# Reading a nanobody interface on a Marinobacter TPR repeat protein

The surface this nanobody covers is made of helices and the loops beside them, with leucines and aromatic rings set among charged side chains. It belongs to a TPR repeat protein from Marinobacter, and the sequence used may be just one domain of that protein. All structures and binding effects described here are computer predictions, not measurements.

Target sequence: MVHRFRPSWLSGLLVLLWLTGCAGPSVTPEAHPKPEPDPVKAAELAEQGKAAWDSGEADQAIEDWTQAVRLNPADATTINNLALALADRHDYEAAADFLKQGIAESPGVPELHYNLAVISELYLLDLKTALSQYRAYEALSTEEDADVAGWIADLKRRLEE

Starting nanobody: QVQLVESGGGLVQAGGSLRLSCAASGFTFSVSPMHWYRQAPGKEREWVAAINNDSSTIHYADSVKGRFTISRDNAKNTVYLQMNSLKPEDTAVYYCNVLILDPSGGRKAYWGQGTQVTVSA

Structure prediction before any mutation:
Amino acid sequence: MVHRFRPSWLSGLLVLLWLTGCAGPSVTPEAHPKPEPDPVKAAELAEQGKAAWDSGEADQAIEDWTQAVRLNPADATTINNLALALADRHDYEAAADFLKQGIAESPGVPELHYNLAVISELYLLDLKTALSQYRAYEALSTEEDADVAGWIADLKRRLEE
Amino acid sequence: QVQLVESGGGLVQAGGSLRLSCAASGFTFSVSPMHWYRQAPGKEREWVAAINNDSSTIHYADSVKGRFTISRDNAKNTVYLQMNSLKPEDTAVYYCNVLILDPSGGRKAYWGQGTQVTVSA
């Protein structure tokens, strides 16, 4: 069985979400200690995080991207990049938590569901979350994904559904 | 190169016990969930048990729950399957398995060659 982790930077969705102003207007009143939304600053931090990541400065990338997603929780692209960076340093629970937050803001972005499913299955062994998130990905995708269909069937057998 | 080597299989009477081992190398064992599968003659390969990296999450197929115990020793890069109260229907080749993320963003399944378990009535 082969599962694919879908880096958001490989998808045209990354570019389209970024370019179409999917820096969503999560206007959030200050709740302790939630920062005020700032999509311009968030975009700057997202670019800084990518530059740090490309330079091999993983800790800086994670710091910049964490701040970016707090200022724009609807930035699914930056959430995916942050989850990949956290997973690369084996921080799988934090990666899953950010993906769940991203899904709460952007439930229609297939890549968030796919990546949460992959991390849940491969690294958290949370098979129920993995199955539900692969199903969500399949429902949102415009094309059949035979690999994911096979993974769903396998998970159903392992969970005896 | 990823390598998984199962051992500990054999012939045992119904009601008996065996302990399987899987020695792993060529990947970061301590961060990878590990799995056991089995394949009986003429049947599809079926999943048996899984254990996450720190043993805090463990799953079993219903057919083995309460009889089999999966465990791991990260210092020895080894995963184990303790099989108690064995039944003739447990007769199969047992495989360990790991899924590893590859650079293309997918992952690849690796399997050992398997170890035969035969349970006589």
């Amino acid at each position: 069985m082969v599962h694919r982790f879908r880096p958001s930077w490989l998808s045209g969705l990354l570019v389209l979400l970024w370019l179409t102003g999917c820096a969503g207007p999560s206007v959030t009143p200050e709740a302790h200690p939630k920062p005020e939304p700032d999509p311009v600053k968030a975009a700057e931090l997202a670019e800084q995080g990518k530059a740090a990541w490309d330079s091999g400065e993983a800790d800086q990338a994670i710091e910049d991207w964490t701040q970016a997603v707090r200022l724009n929780p609807a930035d699914a692209t930056t959430i995916n990049n942050l989850a990949l960076a956290l997973a690369d340093r084996h921080d799988y629970e934090a990666a899953a938590d950010f993906l769940k937050q991203g899904i709460a803001e952007s439930p229609g972005v297939p890549e968030l569901h796919y990546n949460l499913a992959v991390i849940s299955e491969l690294y958290l062994l949370d098979l129920k979350t993995a199955l539900s998130q692969y199903r969500a990905y399949e429902a949102l995708s415009t094309e059949e994904d035979a690999d994911v269909a096979g993974w769903i069937a396998d998970l159903k057998r392992r969970l005896e559904e | 190169q990823v390598q998984l080597v199962e051992s500990g299989g054999g012939l045992v009477q119904a009601g008996g016990s065996l302990r399987l081992s899987c020695a792993a190398s060529g990947f970061t064992f301590s961060v990878s969930p590990m799995h056991w599968y089995r394949q009986a003659p003429g049947k599809e390969r079926e999943w048996v048990a899984a254990i996450n990296n720190d043993s805090s999450t463990i799953h079993y197929a219903d057919s083995v729950k309460g009889r089999f115990t999966i465990s791991r020793d990260n210092a020895k890069n080894t995963v184990y399957l303790q099989m108690n109260s064995l039944k003739p229907e447990d007769t199969a080749v047992y495989y360990c398995n790991v899924l590893i993320l590859d650079p293309s963003g997918g992952r690849k399944a690796y399997w050992g060659q398997g170890t035969q378990v035969t349970v006589s009535a």

Residues are numbered sequentially along each chain, without an antibody numbering scheme. Every mutation is in the nanobody, and each variant is built from and compared with the working design, the best one so far.

## 1. Ala50 to Val, Ile51 to Leu and Leu101 to Phe

In CDR2, Ala50 rests against target Leu125 and Ile51 grazes it, while Leu101 in CDR3 meets target Phe5. What happens when they become Val, Leu and Phe, respectively?

Result: The modelled interface deteriorates sharply, and the starting nanobody remains the working design. The variant has no reliable placement on the target. Added bulk at 50 or 101 may crowd the fit, but the mutations cannot be judged separately here.

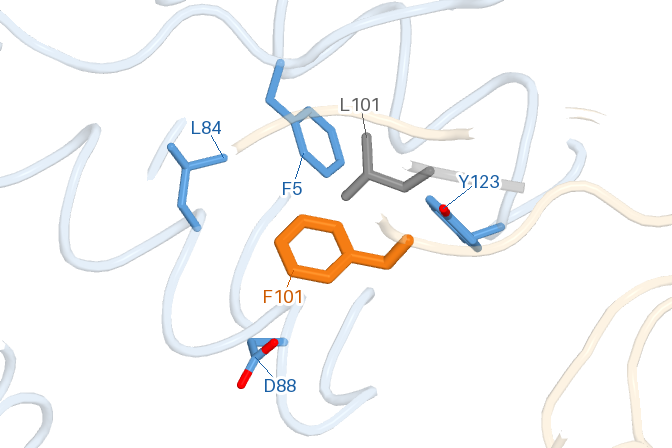
Leu101 to Phe is shown with target Phe5, Leu84, Asp88 and Tyr123, with the old side chain gray, the new one orange and target residues blue. Each close-up shows one of several predicted models, with close polar atoms joined by dashes; some don't hold up in repeat predictions, and the text doesn't count them.

## 2. Leu101 to Phe

Leu101 makes a nonpolar contact with target Phe5. How does an aromatic ring fare there as the only change?

Result: The mutation is predicted to destabilize the complex and is dropped. The binding position becomes uncertain. Two rings can pack well together, but this spot may suit leucine's smaller, more flexible shape.

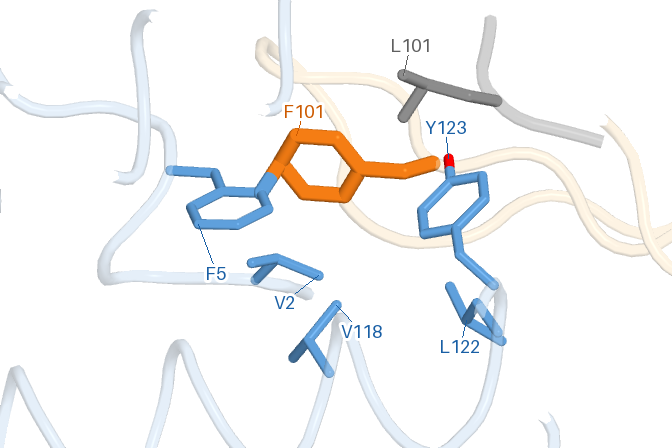
Leu101 to Phe is shown with target Phe5, Val118, Leu122 and Tyr123.

## 3. Leu99 to Thr, Gly105 to Asp and Arg107 to Glu

Within CDR3, Leu99 and Arg107 both lie against target Leu122, and Arg107 forms a salt bridge with target Glu121. Gly105 brushes target Arg4. What follows from Thr at 99, Asp at 105 and Glu at 107?

Result: The modelled interaction gets much weaker, so the working design stands. No dependable contacts can be read. Glu107 would put a negative charge near target Glu121, a plausible cost, though the other mutations may contribute.

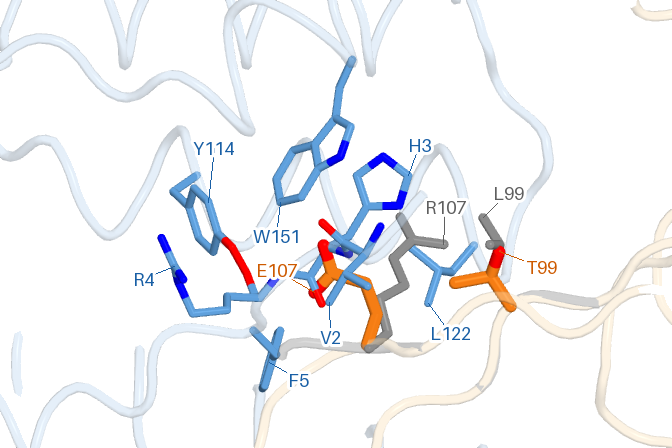
Arg107 to Glu and Leu99 to Thr are overlaid on the earlier design's pose, with target Arg4, Phe5, Leu122 and Trp151.

## 4. Arg107 to Gln

Arg107 pairs with target Glu121 and leans on target Leu122. How does glutamine, polar but uncharged, compare?

Result: The modelled interface deteriorates, and Arg107 stays. The variant cannot be placed with confidence. Glutamine can form hydrogen bonds but not a salt bridge, which suggests that arginine's charge or reach matters.

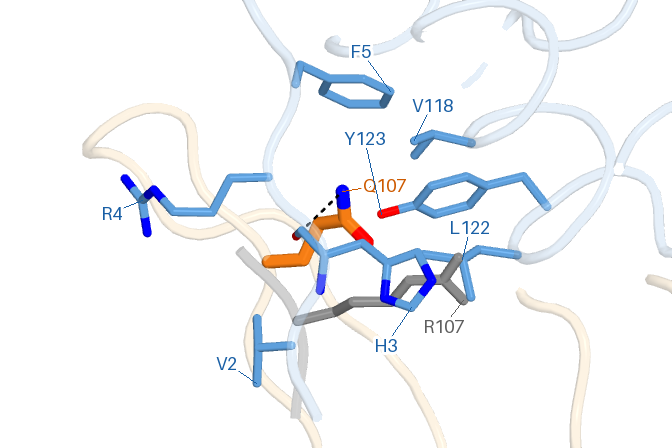
Arg107 to Gln is shown with target Arg4, Phe5, Val118 and Leu122.

## 5. His35 to Tyr, Leu101 to Gln and Arg107 to Leu

His35 in CDR1 lightly touches target Leu125 and Arg158. Leu101 meets target Phe5, and Arg107 contacts target Glu121 and Leu122. What do Tyr35, Gln101 and Leu107 do together?

Result: They are predicted to destabilize the complex severely and are discarded. No credible binding arrangement emerges. Making a nonpolar contact polar while removing a salt bridge could explain this, although each mutation's share is unknown.

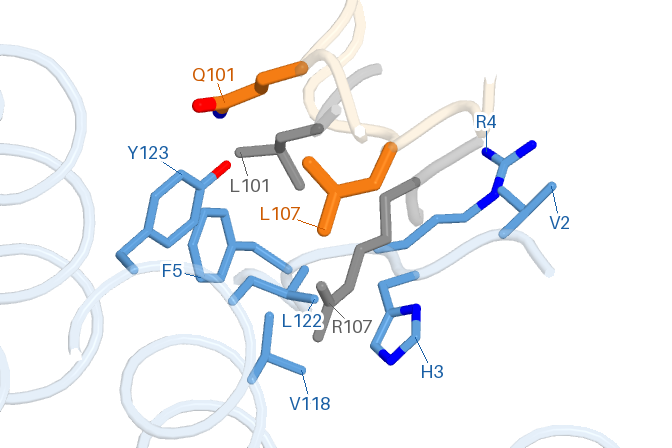
Arg107 to Leu and Leu101 to Gln are shown with target Phe5, Val118, Leu122 and Tyr123.

## 6. Ile51 to Leu, Gly105 to Arg and Arg107 to Asp

Ile51 and Gly105 only skim target Leu125 and Arg4, respectively, while Arg107 pairs with target Glu121. With Leu at 51, Arg at 105 and Asp at 107, how does the complex respond?

Result: The modelled interaction becomes far weaker, and nothing is carried forward. The nanobody's position is unresolved. An arginine elsewhere in the loop apparently cannot offset the other changes, perhaps because Asp107 would repel target Glu121.

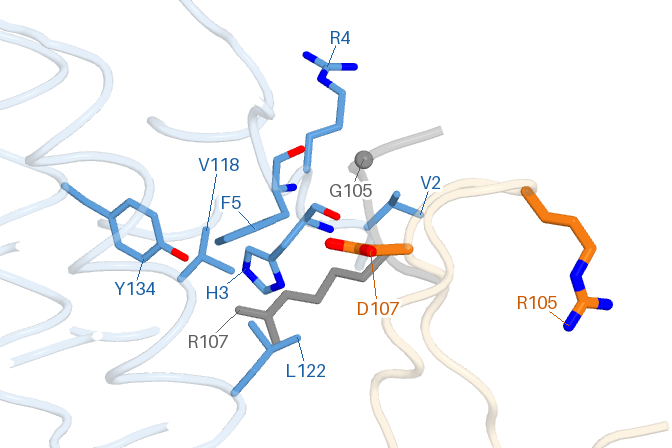
Arg107 to Asp and Gly105 to Arg are overlaid on the earlier design's pose, with target Arg4, Val118, Leu122 and Tyr134.

## 7. Arg107 to His

Arg107 offers a charged tip to target Glu121 and a long stem to target Leu122. What does histidine make of this position?

Result: The modelled interaction gets weaker, and the mutation is set aside. The model offers no trustworthy pose. Histidine is shorter and mostly uncharged at neutral pH, so it probably shares glutamine's limitations.

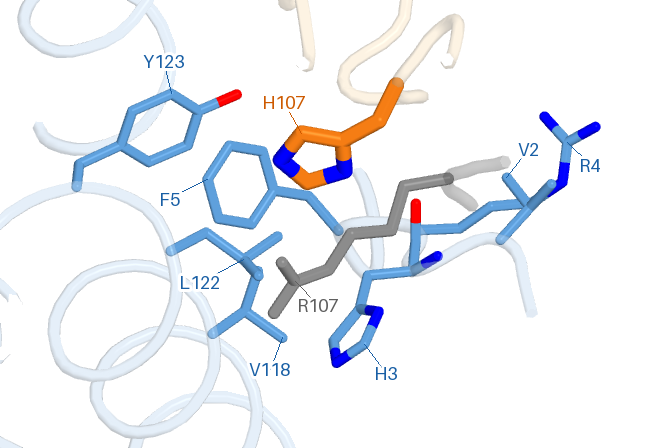
Arg107 to His is shown with target Arg4, Phe5, Val118 and Leu122.

## 8. His59 to Arg

His59 in CDR2 hydrogen-bonds to the backbone of target Leu125 and nestles against that residue and target Leu127. What changes with arginine?

Result: The modelled interface is about as good as before, and the working design keeps His59. Arg59 gives up those contacts and merely grazes target Leu159. The contacts do not explain why this costs so little.

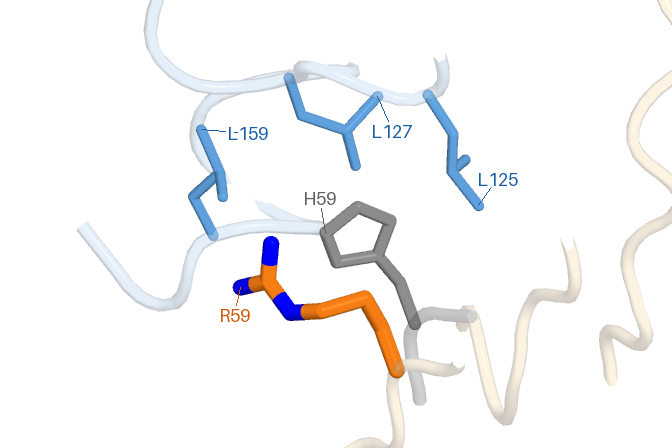
His59 to Arg is shown with target Leu125, Leu127 and Leu159.

## 9. Gly105 to Ala, Gly106 to Arg and Arg107 to Tyr

Gly105 and Gly106 brush target Arg4 and His3, respectively, and Arg107 contacts target Glu121 and Leu122. How does this stretch of CDR3 behave as Ala, Arg and Tyr?

Result: The variant is predicted to destabilize the complex and is not kept. Its placement is in doubt. Tyrosine cannot make the salt bridge, and replacing both glycines may restrict the loop's shape.

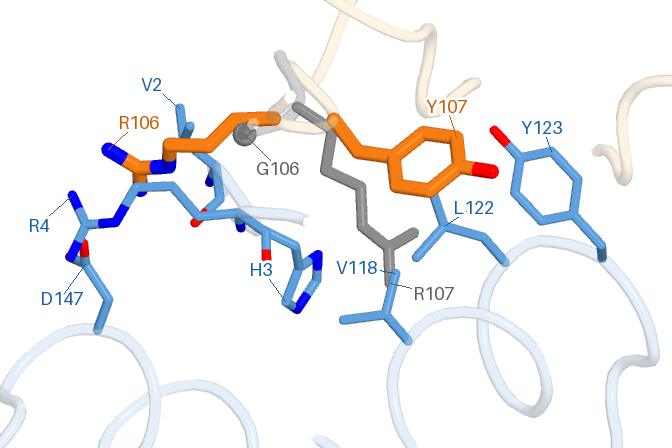
Arg107 to Tyr and Gly106 to Arg are overlaid on the earlier design's pose, with target His3, Arg4, Leu122 and Asp147.

## 10. Asn52 to Tyr, Asn53 to Ser and Thr57 to Ser

In CDR2, Asn52 and Thr57 both press on target Leu125, while Asn53 just reaches target Tyr123. What comes of a tyrosine at 52 and serines at 53 and 57?

Result: The modelled interface deteriorates greatly, leaving the working design unchanged. No convincing pose is found. A bulky ring at 52 and a lost methyl group at 57 may together spoil the fit around target Leu125.

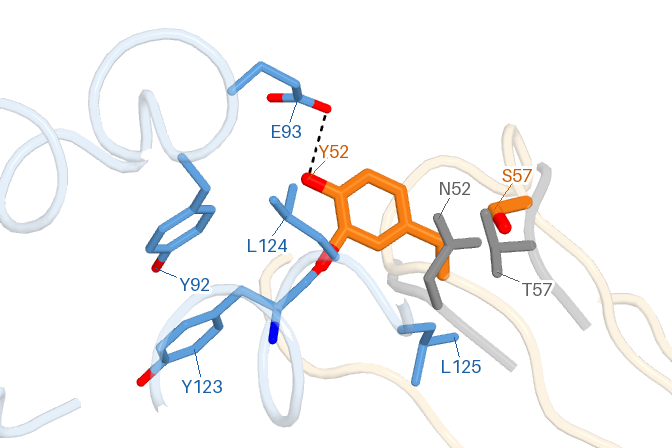
Asn52 to Tyr and Thr57 to Ser are shown with target Glu93, Tyr123, Leu124 and Leu125.

## 11. Thr57 to Lys, Leu101 to Ile and Ala109 to Ser

Thr57 touches target Leu125 and Leu101 touches target Phe5, whereas Ala109 in CDR3 has no steady partner. What is the effect of Lys57, Ile101 and Ser109?

Result: A much weaker modelled interaction rules this variant out. Its contacts cannot be assigned reliably. Isoleucine branches closer to the backbone than leucine and may fit differently, but no single mutation can be blamed.

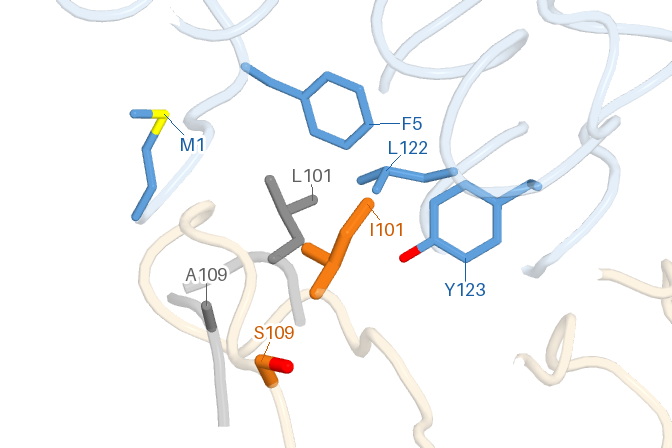
Leu101 to Ile and Ala109 to Ser are shown with target Met1, Phe5, Leu122 and Tyr123.

## 12. Thr57 to Arg

The short side chain of Thr57 sits against Leu125 in a target loop. What does a long, positively charged arginine do there?

Result: The modelled interface improves greatly, and this variant becomes the working design. Arg57 lies along both Leu125 and Asp126 of the target. The nanobody shifts, bringing its Leu101 against target Val118.

Arginine's stem can cover a leucine while its tip approaches acidic residues, which may explain the gain. Lysine was tried here only alongside other mutations, so whether it could do the same remains open.

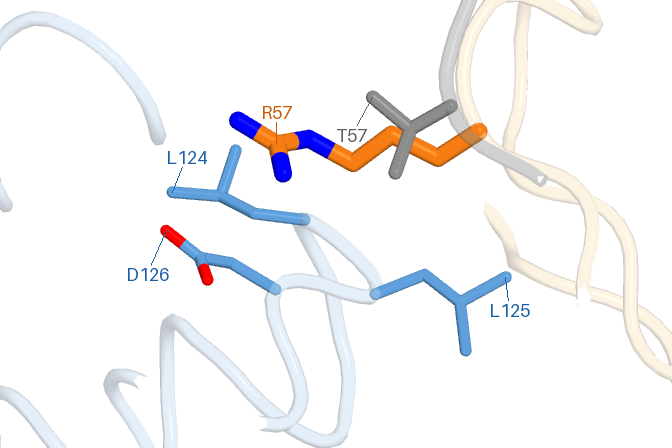
Thr57 to Arg is shown with target Leu124, Leu125 and Asp126.

## 13. Val31 to Phe, Leu99 to Met and Asp102 to Glu

Val31 in CDR1 now contacts target His90 and Tyr92. In CDR3, Leu99 rests on target Leu122 and Asp102 skims target Arg4. How do Phe31, Met99 and Glu102 compare?

Result: Together they are predicted to stabilize the complex, and all three join the working design. Phe31 meets target His90 but not Tyr92, Met99 stays on target Leu122, and Glu102 grazes target Pro7.

As the pose adjusts, Arg57 reaches target Leu124, and Leu101 trades target Val118 for Pro7. Better overall seating is a plausible reason, though no one mutation can take the credit.

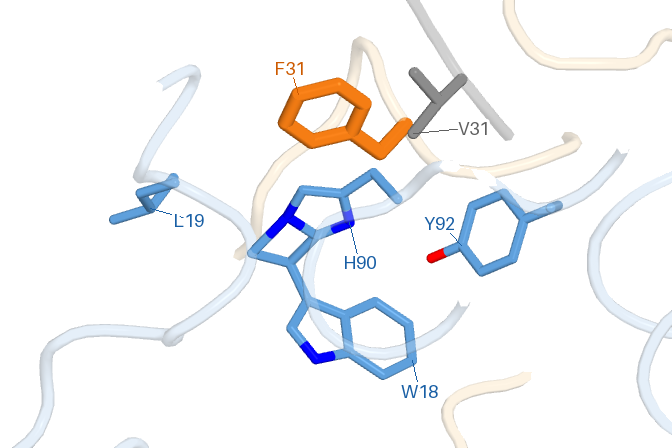
Val31 to Phe is shown with target Trp18, Leu19, His90 and Tyr92.

## 14. Ser32 to Ala, Asn52 to Ser and Pro103 to Val

Ser32 in CDR1 has no lasting target contact, Asn52 touches target Leu125, and Pro103 in CDR3 lies against target Trp9. What happens with Ala32, Ser52 and Val103?

Result: The modelled interaction gets far weaker, and the variant is dropped. Ala32 also lacks a partner, and Ser52 still meets target Leu125. Val103 leaves target Trp9 and only skims Ser11, Gly12 and Val15 on that chain. The nanobody moves and its Leu101 loses target Pro7, so looser CDR3 packing may be part of the cause.

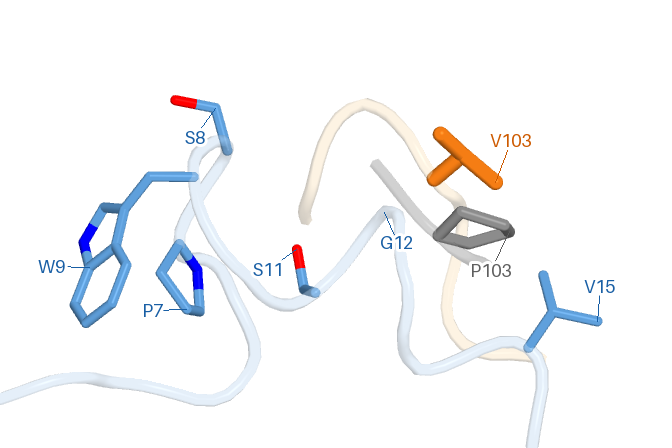
Pro103 to Val is shown with target Trp9, Ser11, Gly12 and Val15.

## 15. Pro103 to Val

The ring of Pro103 rests on target Trp9. What does valine do when the rest of the working design is untouched?

Result: The modelled interface deteriorates, so Pro103 stays. Val103 holds no steady target contact. Proline packs well on aromatic rings and stiffens loops, and either property could matter. The loss is smaller than in the preceding variant, suggesting that Ala32, Ser52 or both added to that one.

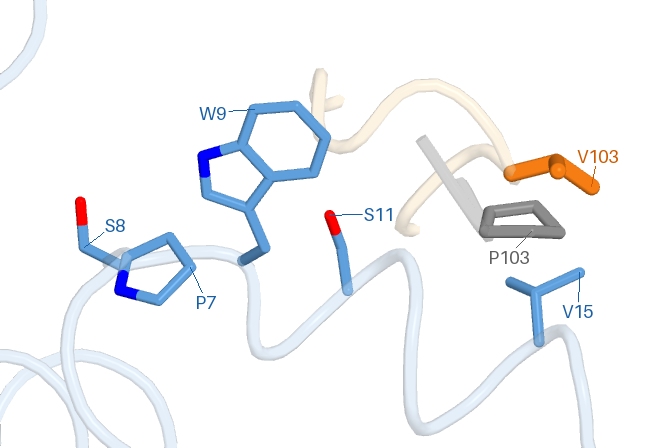
Pro103 to Val is shown with target Pro7, Ser8, Trp9 and Val15.

## 16. Phe31 to His

Phe31 sits against His90 in a target loop. How does a smaller, more polar ring compare?

Result: Histidine is predicted to destabilize the complex, and Phe31 is retained. His31 still touches target His90, but the pose shifts and Leu101 slips off target Pro7. The larger, nonpolar ring may seat the nanobody in a way that benefits CDR3.

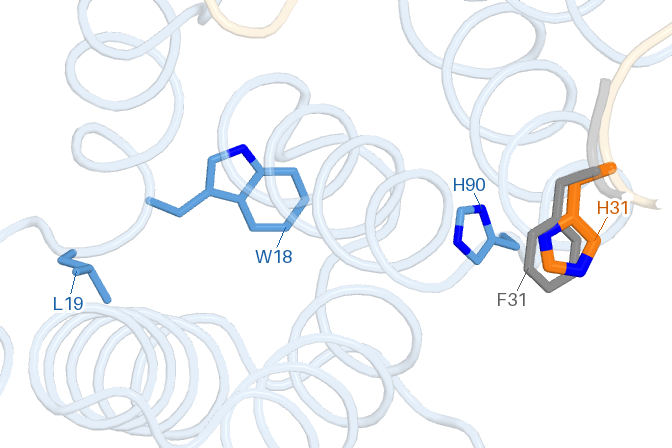
Phe31 to His is shown with target Trp18, Leu19 and His90.

## 17. Pro33 to Thr

Pro33 in CDR1 fits against target Leu122, Tyr123 and Leu125. What follows when threonine brings a hydroxyl group to this spot?

Result: The modelled interaction weakens sharply, and the mutation is not adopted. Thr33 keeps target Leu125 and hydrogen-bonds to the backbone of target Leu122, but no longer packs against Leu122 or Tyr123.

In the shifted pose, Leu101 gains packing and a backbone hydrogen bond with target Tyr123 while losing target Pro7 and Leu122. The new hydrogen bonds apparently cannot repay the lost nonpolar fit.

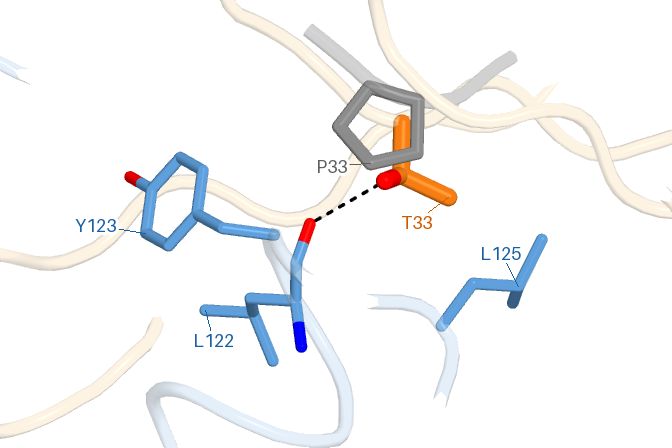
Pro33 to Thr is shown with target Leu122, Tyr123 and Leu125.

## 18. Phe31 to Leu, Ala50 to Pro and Glu102 to Lys

Phe31 meets target His90, Ala50 rests on target Leu125, and Glu102 brushes target Pro7. How does the complex take Leu31, Pro50 and Lys102?

Result: The modelled interface deteriorates severely, and the working design is unchanged. The variant has no well-defined position on the target. Proline may distort the strand leading into CDR2, but the lost ring and the reversed charge could also contribute.

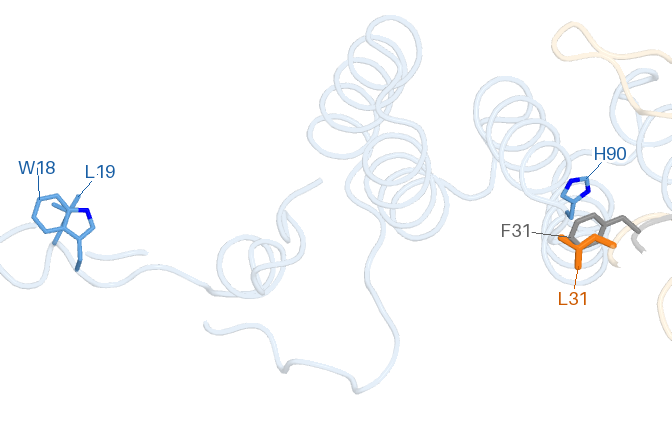
Phe31 to Leu is shown with target Trp18, Leu19 and His90.

## The resulting design

The best design overall is variant 13, which carries Val31 to Phe, Thr57 to Arg, Leu99 to Met and Asp102 to Glu. Its interface is modelled with confidence, and its predicted interaction is far stronger than that of the starting nanobody.

Final nanobody: QVQLVESGGGLVQAGGSLRLSCAASGFTFSFSPMHWYRQAPGKEREWVAAINNDSSRIHYADSVKGRFTISRDNAKNTVYLQMNSLKPEDTAVYYCNVMILEPSGGRKAYWGQGTQVTVSA

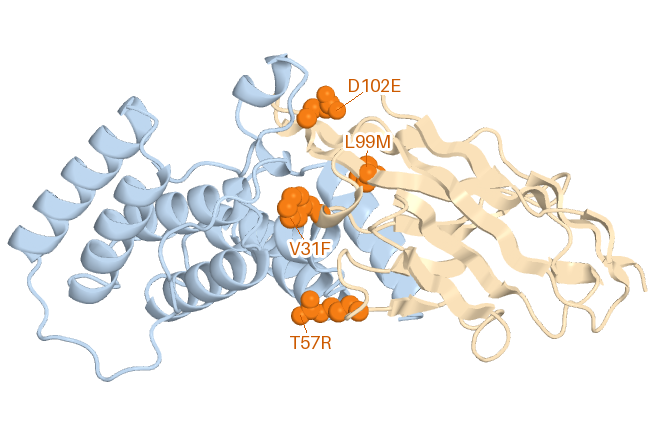
The whole final complex is shown with the target pale blue, the nanobody pale orange and the side chains that differ from the start as orange spheres.

## What this target wants from a binder

The predictions favor close packing around target Leu122, Tyr123 and Leu125. The nanobody's Pro33 spans this patch, with Ala50, Asn52 and His59 on Leu125 and Met99 on Leu122. Proline at 33 is strongly preferred to threonine, whereas 59 tolerates arginine.

They also favor arginines beside this patch. In the final model, Arg57 lies along target Leu124 to Asp126, hydrogen-bonds to the Leu124 backbone and forms a salt bridge with target Glu93. Arg107 pairs with target Glu121, hydrogen-bonds to target Tyr134 and rests on target Leu122 and Trp151. Every variant that replaces Arg107 is predicted to bind less well.

Farther out, the preferred side chains are nonpolar and specific in shape: Phe31 on target His90, Leu101 on target Phe5, Pro7 and Leu122, and Pro103 on target Trp9. In the framework, Trp47 meets target Arg158 and Asp62 sits near the like-charged target Glu160, but neither was varied.

The predictions argue against histidine at 31, phenylalanine at 101, valine at 103, removing the charge at 107, and trading snug nonpolar packing at 33 for a hydrogen bond.